# Substitutions in a minibinder against a putative Streptomyces regulatory protein

The binder covers a broad, largely helical surface of its target, a putative regulatory protein from Streptomyces. Hydrophobic side chains near the target's N-terminus adjoin a polar helix face and an arginine-rich edge. The 86-residue binder lays its helices across the first two regions and an acidic loop along the third.

Target sequence: MGGQVGWPFLTPHARVLAAIARTPDARIRDIAFACQITERTAHTVVSDLERAGFLTRKRVGRRNHYVLHPERGRCHPAEVRLSVPALLVLLTG

Starting binder: SKKEILRKIEKHPREGEDMYRDWERKNGNDEEYERKLREKRERDGEDDDDDDDIEIEDDENRAEIAQTFILHDILMLSLLRLYANA

Predicted starting complex, target first:
């Protein structure tokens, strides 16, 4: 019930990015649960985001720790890079 | 005009849903992934994060996929903001 009022029309990539912004040391299963997607999908989405430059990760003990780089994403020109920080504010607010 | 903005808003969610359904169909039933995940958890315990040990298919389009989905969502939210302020 609680999570269904949010953003059902947004793609998993935006939702995963927001989930990581809230919990930078989340496990893949934690991300999958928060986003209501399979663990396979969460794993793939995190990889997609990393290859696009929106995040980097470092293994710390049993967990990955993620650092977001919304300004580095290789989407489109500077307008898109400026918009990704705004997207994260809307999704985490 | 508000009417034109509404038409774009109505179209945008459907495009995102279509992109996601196509992507999920490709990724949603990977029994080999689930088997590898079970073996990893039996070997290393369930508290470890699984993303370093399980390979996913790597292709040259991964960055573009993320860029496309993120762009779609940014545009959708921008349209909603414009409508709310119009």
């Amino acid at each position: 019930m609680g999570g269904q009022v949010g953003w059902p029309f947004l793609t998993p990539h935006a939702r995963v990015l927001a989930a990581i912004a809230r919990t930078p040391d989340a496990r893949i299963r934690d991300i999958a649960f928060a986003c209501q997607i399979t663990e396979r999908t969460a794993h793939t989405v995190v990889s997609d985001l990393e290859r696009a430059g929106f995040l980097t990760r470092k293994r710390v003990g049993r967990r990955n720790h993620y650092v977001l780089h919304p300004e580095r994403g290789r989407c489109h020109p500077a307008e898109v890079r400026l918009s990704v920080p705004a997207l994260l504010v809307l999704l985490t607010g | 005009s508000k009417k034109e903005i509404l038409r774009k808003i109505e179209k945008h969610p459907r495009e995102g849903e279509d992109m996601y359904r196509d992507w999920e169909r490709k990724n949603g039933n990977d029994e080999e992934y689930e088997r590898k995940l079970r073996e990893k958890r039996e070997r290393d315990g369930e508290d470890d994060d699984d993303d370093d040990d399980i390979e996913i298919e790597d292709d040259e389009n991964r960055a573009e996929i993320a860029q496309t989905f993120i762009l779609h969502d940014i545009l959708m939210l921008s349209l909603l903001r414009l409508y709310a302020n119009a």

Every structure and outcome here is a computed prediction, with no affinity measurement behind it. Substitutions always refer to the binder, and each variant is compared with the baseline, the best design up to that point.

## p.Tyr20Trp, p.Asp47Glu and p.Asp59Tyr

Together, p.Tyr20Trp, p.Asp47Glu and p.Asp59Tyr are predicted to be damaging. In the baseline, Tyr20 rests on target Pro12, Asp47 forms salt bridges with target Arg27, Arg62 and Arg63, and Asp59 grazes target Arg51. The variant cannot be placed reliably, so its contacts are unknown.

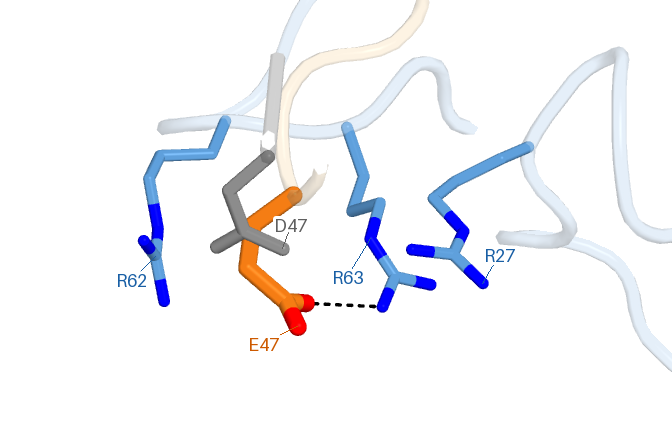
The p.Asp47Glu site beside target Arg27, Arg62 and Arg63, with the old side chain gray, the new one orange and target residues blue. The close-ups each come from a single predicted structure, whose polar contacts are dashed; the text goes by what most predictions agree on, which may be fewer bonds.

## p.Tyr20Arg, p.His72Lys and p.Leu80Met

Combining p.Tyr20Arg, p.His72Lys and p.Leu80Met is expected to reduce affinity. Binder Leu80 normally lies against target Phe9, while His72 skims target Phe9 and Thr11. No dependable binding mode emerges; flexible, partly charged replacements may suit this nonpolar patch poorly.

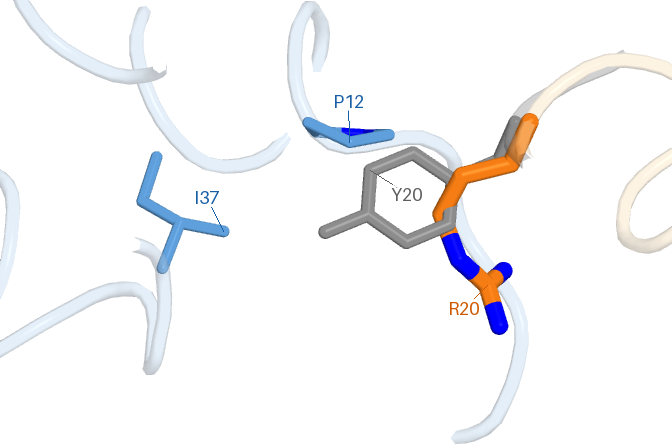
p.Tyr20Arg with target Pro12 and Ile37.

## p.Arg81Leu

On its own, p.Arg81Leu is predicted to be damaging. Binder Arg81, in the third helix, has no persistent contact with the target, so the contacts do not explain why the variant's placement becomes uncertain.

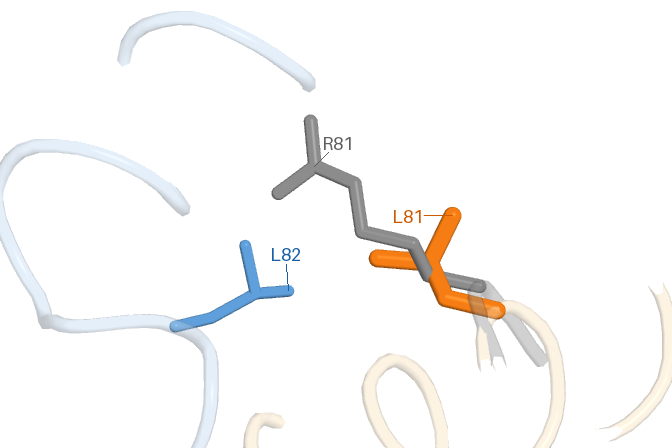
p.Arg81Leu near target Leu82.

## p.Tyr33Glu, p.Ala63Phe and p.Asp73Phe

We expect p.Tyr33Glu, p.Ala63Phe and p.Asp73Phe to reduce affinity sharply. Binder Tyr33 lies across target Glu39, Arg40 and His43, hydrogen bonding to the histidine. Ala63 fits against target Arg51 and Ala52, and Asp73 hydrogen bonds to the backbone and side chain of target Thr11. The phenylalanines could crowd these sites, and one forfeits the aspartate's bonds, but without a credible complex the causes stay unresolved.

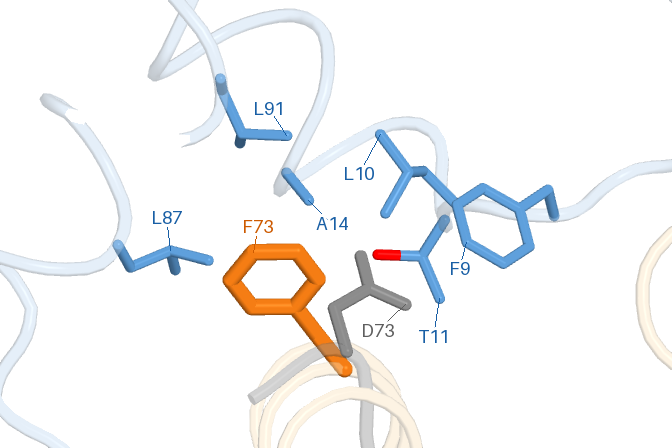
p.Asp73Phe among target Phe9, Leu10, Thr11 and Ala14.

## p.Tyr20Trp and p.Asp47Glu

The pair p.Tyr20Trp and p.Asp47Glu is predicted to be damaging. Both enlarge side chains, by target Pro12 and the target's arginine cluster respectively, and the binding mode is again unclear. The earlier loss therefore did not require p.Asp59Tyr.

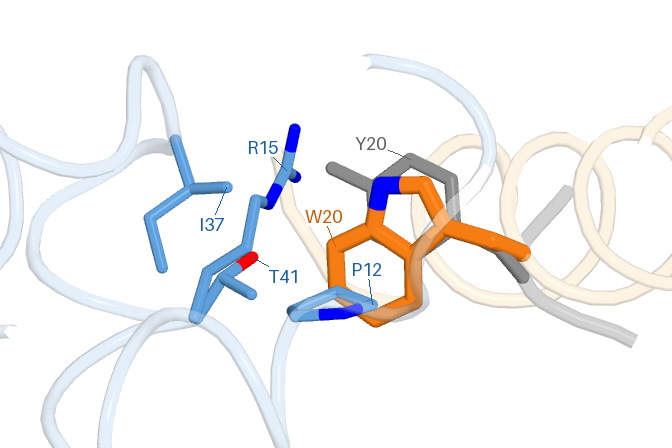
p.Tyr20Trp with target Pro12, Arg15, Ile37 and Thr41.

## p.Arg41Thr, p.Glu46Leu and p.Arg62Gln

With p.Arg41Thr, p.Glu46Leu and p.Arg62Gln, affinity is expected to fall. Binder Arg41 pairs with target Glu39, albeit near the like-charged target Arg29, to which Glu46 makes a backbone hydrogen bond. Binder Arg62 pairs with target Asp48. Neutral replacements cannot keep those salt bridges, although the model is too uncertain to show what happens instead.

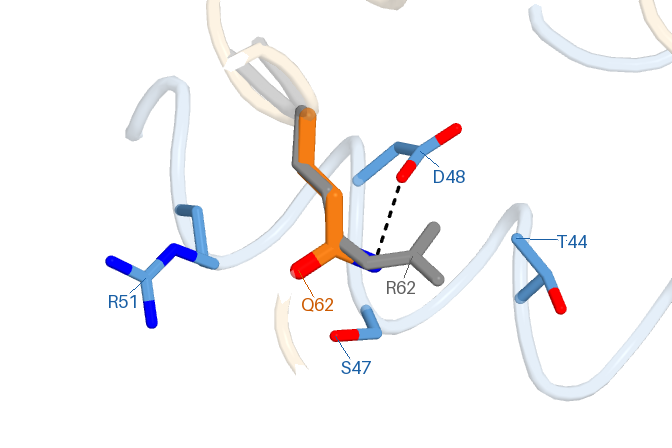
p.Arg62Gln facing target Thr44, Ser47, Asp48 and Arg51.

## p.Tyr20Thr, p.Tyr33Met and p.Gln67Asp

The set p.Tyr20Thr, p.Tyr33Met and p.Gln67Asp is predicted to be damaging. It removes aromatic rings from target Pro12 and His43 and shortens Gln67, which hydrogen bonds to the backbone of target Arg74. Any of these might contribute, and no trustworthy arrangement is found.

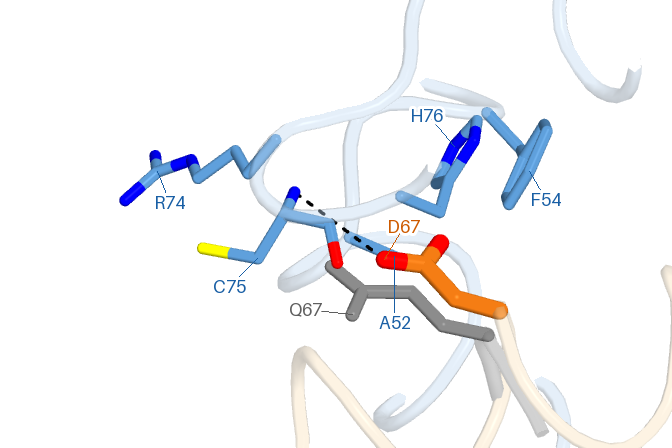
p.Gln67Asp near target Phe54, Arg74 and Cys75.

## p.Ile56Leu and p.Asp59Tyr

Here p.Ile56Leu and p.Asp59Tyr are predicted to be tolerated, with essentially no change. Binder Leu56 keeps the isoleucine's contacts with target His43 and Thr44 but leaves Arg40. Tyr59 merely brushes target Thr44. Gains and losses elsewhere appear to balance, and the starting design remains the baseline.

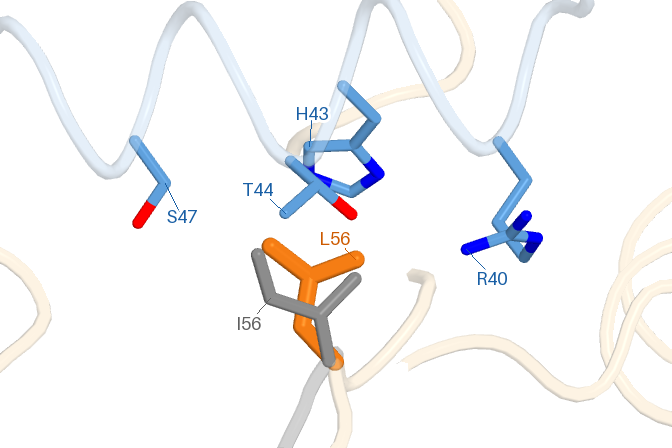
p.Ile56Leu beside target Arg40, His43 and Thr44.

## p.Ile70Phe

The single substitution p.Ile70Phe is expected to reduce affinity. Binder Ile70 sits in a pocket formed by target His13, Ala14, Leu49, Phe54 and Cys75. The variant has no well-defined placement; a rigid ring is probably too bulky for this space.

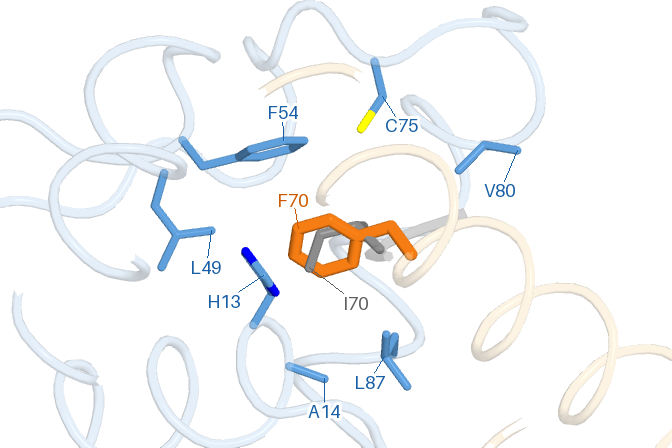
p.Ile70Phe amid target His13, Ala14, Leu49, Phe54 and Cys75.

## p.Asp47Glu, p.Arg62Pro and p.Gln67Arg

Together, p.Asp47Glu, p.Arg62Pro and p.Gln67Arg are predicted to be advantageous. Binder Glu47 retains only the salt bridge to target Arg62, while its neighbor, binder Asp48, picks up target Arg63. Pro62 still touches target Asp48 and Arg51 without the old salt bridge, and Arg67 only grazes the area around target Arg74.

The contacts offer no clear reason for the gain, though proline might stabilize the start of the third helix. Glu47 is evidently acceptable in this setting, which casts some suspicion on Trp20 in the earlier pair. All three substitutions enter the baseline.

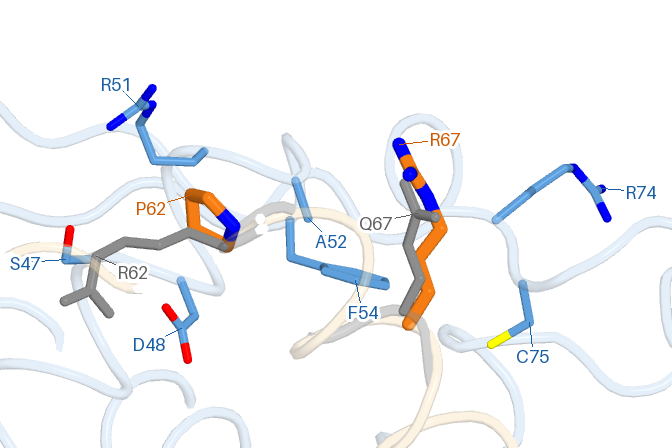
p.Arg62Pro and p.Gln67Arg with target Asp48, Arg51, Phe54 and Arg74.

## p.Tyr33Lys, p.Ile54Thr and p.Pro62Asn

Introducing p.Tyr33Lys, p.Ile54Thr and p.Pro62Asn is predicted to be severely damaging. Binder Ile54 hardly reaches target His43, whereas Tyr33 and Pro62 both lie against the target's polar helix. Lysine loses the ring and brings positive charge near target Arg40, a plausible problem that this poorly determined complex cannot confirm.

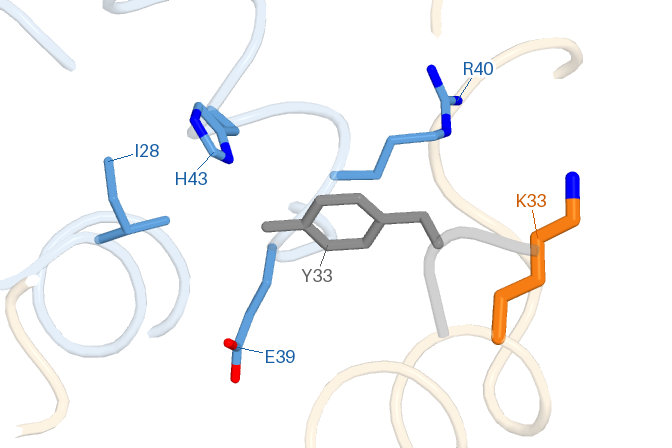
p.Tyr33Lys, laid onto the earlier design's pose, with target Glu39, Arg40 and His43.

## p.Pro13Arg

By itself, p.Pro13Arg is expected to enhance affinity greatly. Binder Pro13 touches target Phe9, while Arg13 reaches both Phe9 and Trp7, and binder Glu17 and Tyr20 also settle against that tryptophan. Arginine's long chain and flat, charged tip suit aromatic surfaces, and removing proline may also regularize the first helix. Although the salt bridge from binder Asp30 to target Arg40 disappears, this variant becomes the baseline.

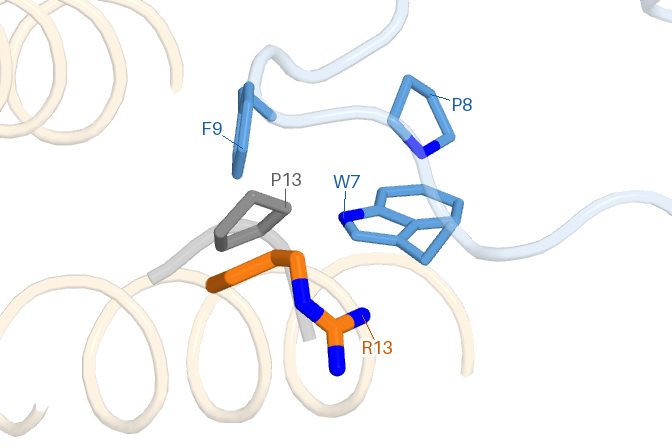
p.Pro13Arg alongside target Trp7, Pro8 and Phe9.

## p.Tyr20Met and p.Pro62Gln

Pairing p.Tyr20Met with p.Pro62Gln is predicted to be damaging. Binder Met20 touches target Thr11 and Pro12 but leaves Trp7, as do Arg13 and Glu17. Gln62 adds hydrogen bonds to target Ser47 and Asp48. These apparently fail to offset the loss around the tryptophan, or of the proline itself.

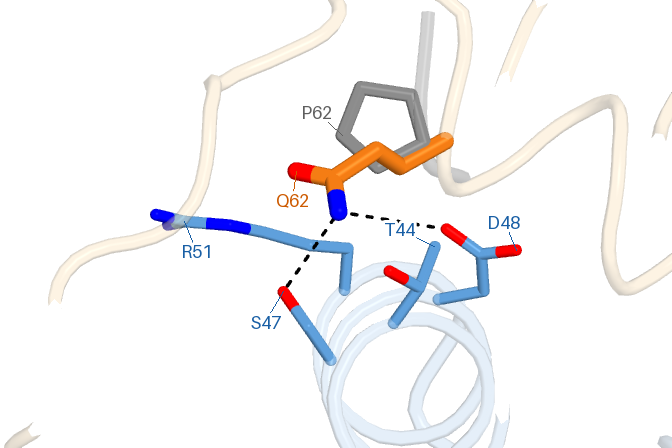
p.Pro62Gln with target Ser47, Asp48 and Arg51.

## p.Asn27Tyr and p.Ile54His

We expect p.Asn27Tyr and p.Ile54His to reduce affinity. The original residues lightly touch target Arg40 and His43 respectively, and neither replacement holds a contact. Binder Tyr33 also slips off target Glu39, but such small changes explain the result only weakly.

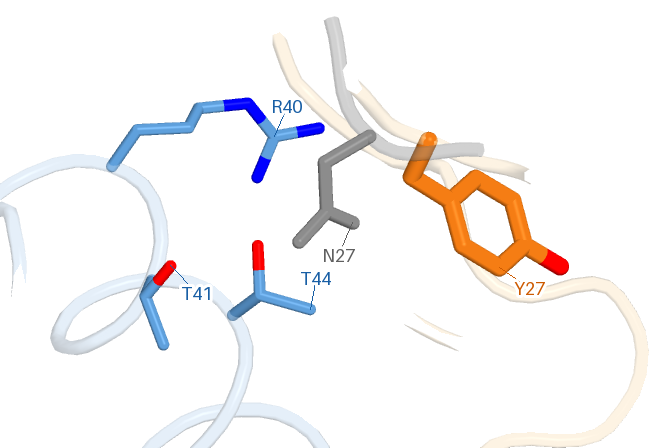
p.Asn27Tyr near target Arg40, Thr41 and Thr44.

## p.Phe69Gln

The substitution p.Phe69Gln is predicted to be highly damaging. Like the phenylalanine, binder Gln69 lies against target Thr11 and His13, and it even adds a hydrogen bond to His13. However, binder Arg13, Glu17 and Tyr20 all lose target Trp7. The ring probably provides nonpolar packing that supports this whole corner of the interface.

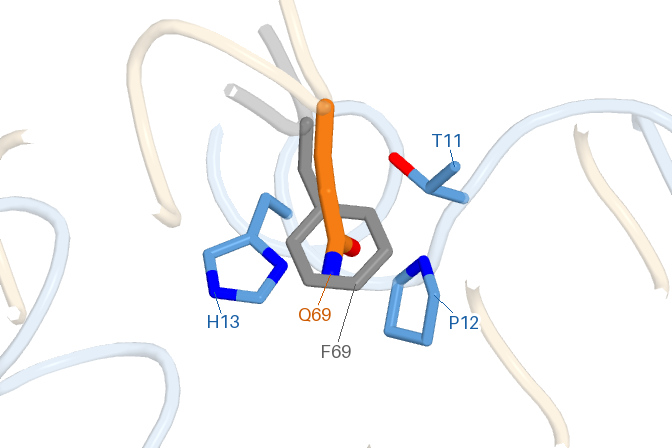
p.Phe69Gln against target Thr11, Pro12 and His13.

## p.Ile56Leu and p.Asp59Tyr on the current baseline

On this baseline, p.Ile56Leu and p.Asp59Tyr are expected to enhance affinity. Binder Asp59 now sits uncomfortably near the like-charged target Asp48, and Tyr59 replaces that repulsion with a hydrogen bond. Leu56 keeps target His43 but leaves Thr44, while binder Asn27 and Asp30 engage target Arg40. The repulsion was not evident when this pair proved neutral, which may explain the difference. Both substitutions are carried forward.

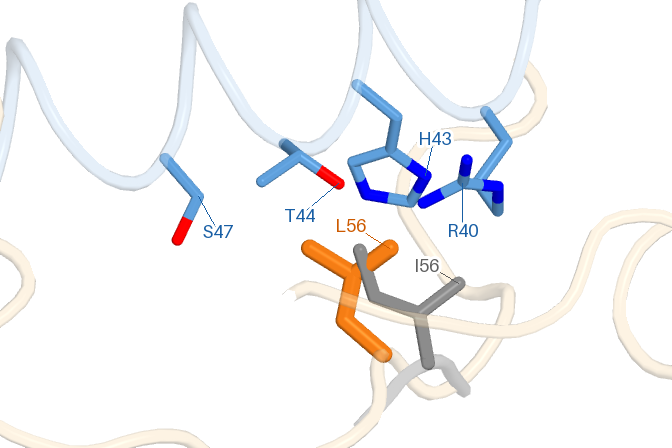
p.Ile56Leu with target Arg40, His43, Thr44 and Ser47.

## p.Leu82Ala

The change p.Leu82Ala is predicted to be tolerated, leaving affinity about the same. Neither side chain at this binder position makes lasting contact with the target, and the baseline is retained.

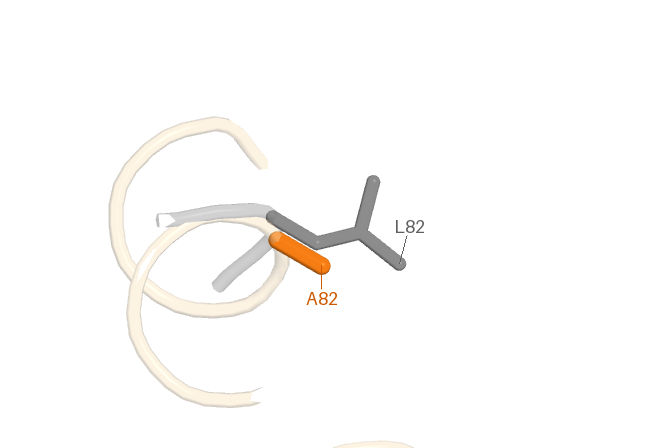
p.Leu82Ala, with no target residue close enough to draw.

## p.Asn29Pro and p.Asp51Pro

Taken together, p.Asn29Pro and p.Asp51Pro are predicted to be damaging. Binder position 29 only skims target Arg40 either way. Pro51 trades a salt bridge with target Arg29 for contact with target Ile28 and a backbone hydrogen bond to His43, and escapes the like charge of target Glu39. Hydrogen bonds from binder Asn27, Tyr33 and Asp49 vanish while others form, suggesting that the stiffened loops rearrange unfavorably.

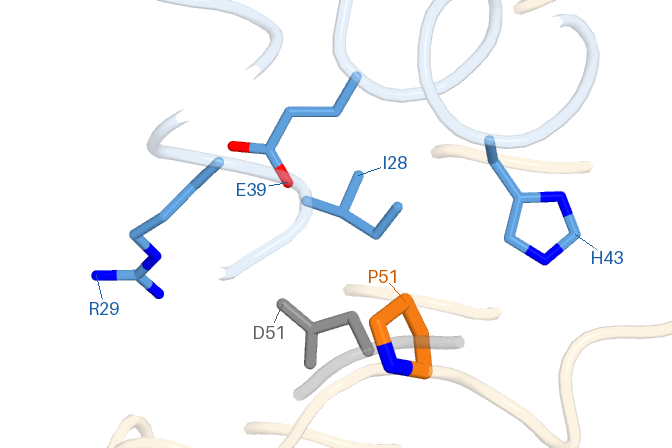
p.Asp51Pro among target Ile28, Arg29, Glu39 and His43.

## The resulting design and the target's preferences

The best design carries p.Pro13Arg, p.Asp47Glu, p.Ile56Leu, p.Asp59Tyr, p.Arg62Pro and p.Gln67Arg. It is predicted to bind much more strongly than the start, through a confidently modelled interface.

Final binder: SKKEILRKIEKHRREGEDMYRDWERKNGNDEEYERKLREKRERDGEEDDDDDDIELEDYENPAEIARTFILHDILMLSLLRLYANA

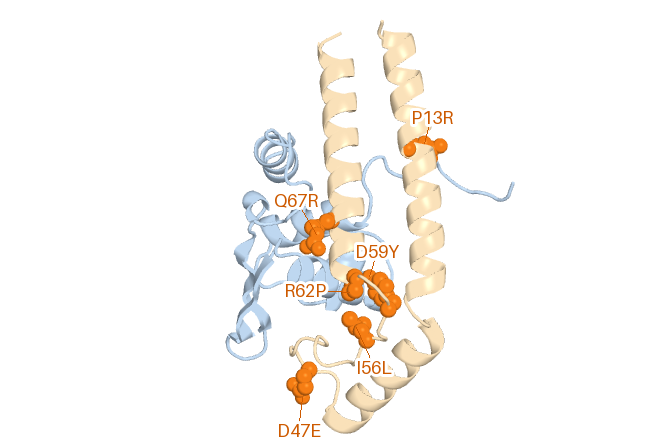
The whole final complex, with the target pale blue, the binder pale orange and side chains that differ from the start as orange spheres.

The predictions favor covering target Trp7 and Phe9, chiefly with binder Arg13 supported by Glu17 and Tyr20. On the third helix they favor an aromatic ring at 69 and a compact aliphatic side chain at 70, the clearest single-site evidence alongside Arg13. Binder Asp73 bonds to target Thr11, and Met76, Leu77 and Leu80 cover target Phe9 and Leu10, though none was tested alone.

Along the target's polar helix, the models retain binder Trp23 and Tyr33, with Pro62 and a small residue at 63 against target Arg51. They place the acidic loop along target Arg27, Arg29, Arg59, Arg62 and Arg63, but appear to prefer a neutral hydrogen-bonding side chain at binder position 59, opposite target Asp48.

The predictions argue against glutamine at binder position 69, phenylalanine at 70 and leucine at 81. Every variant replacing Tyr20 or Tyr33 also fares worse, although always alongside other substitutions. Above all, they discourage gaining a hydrogen bond at the expense of packing around target Trp7.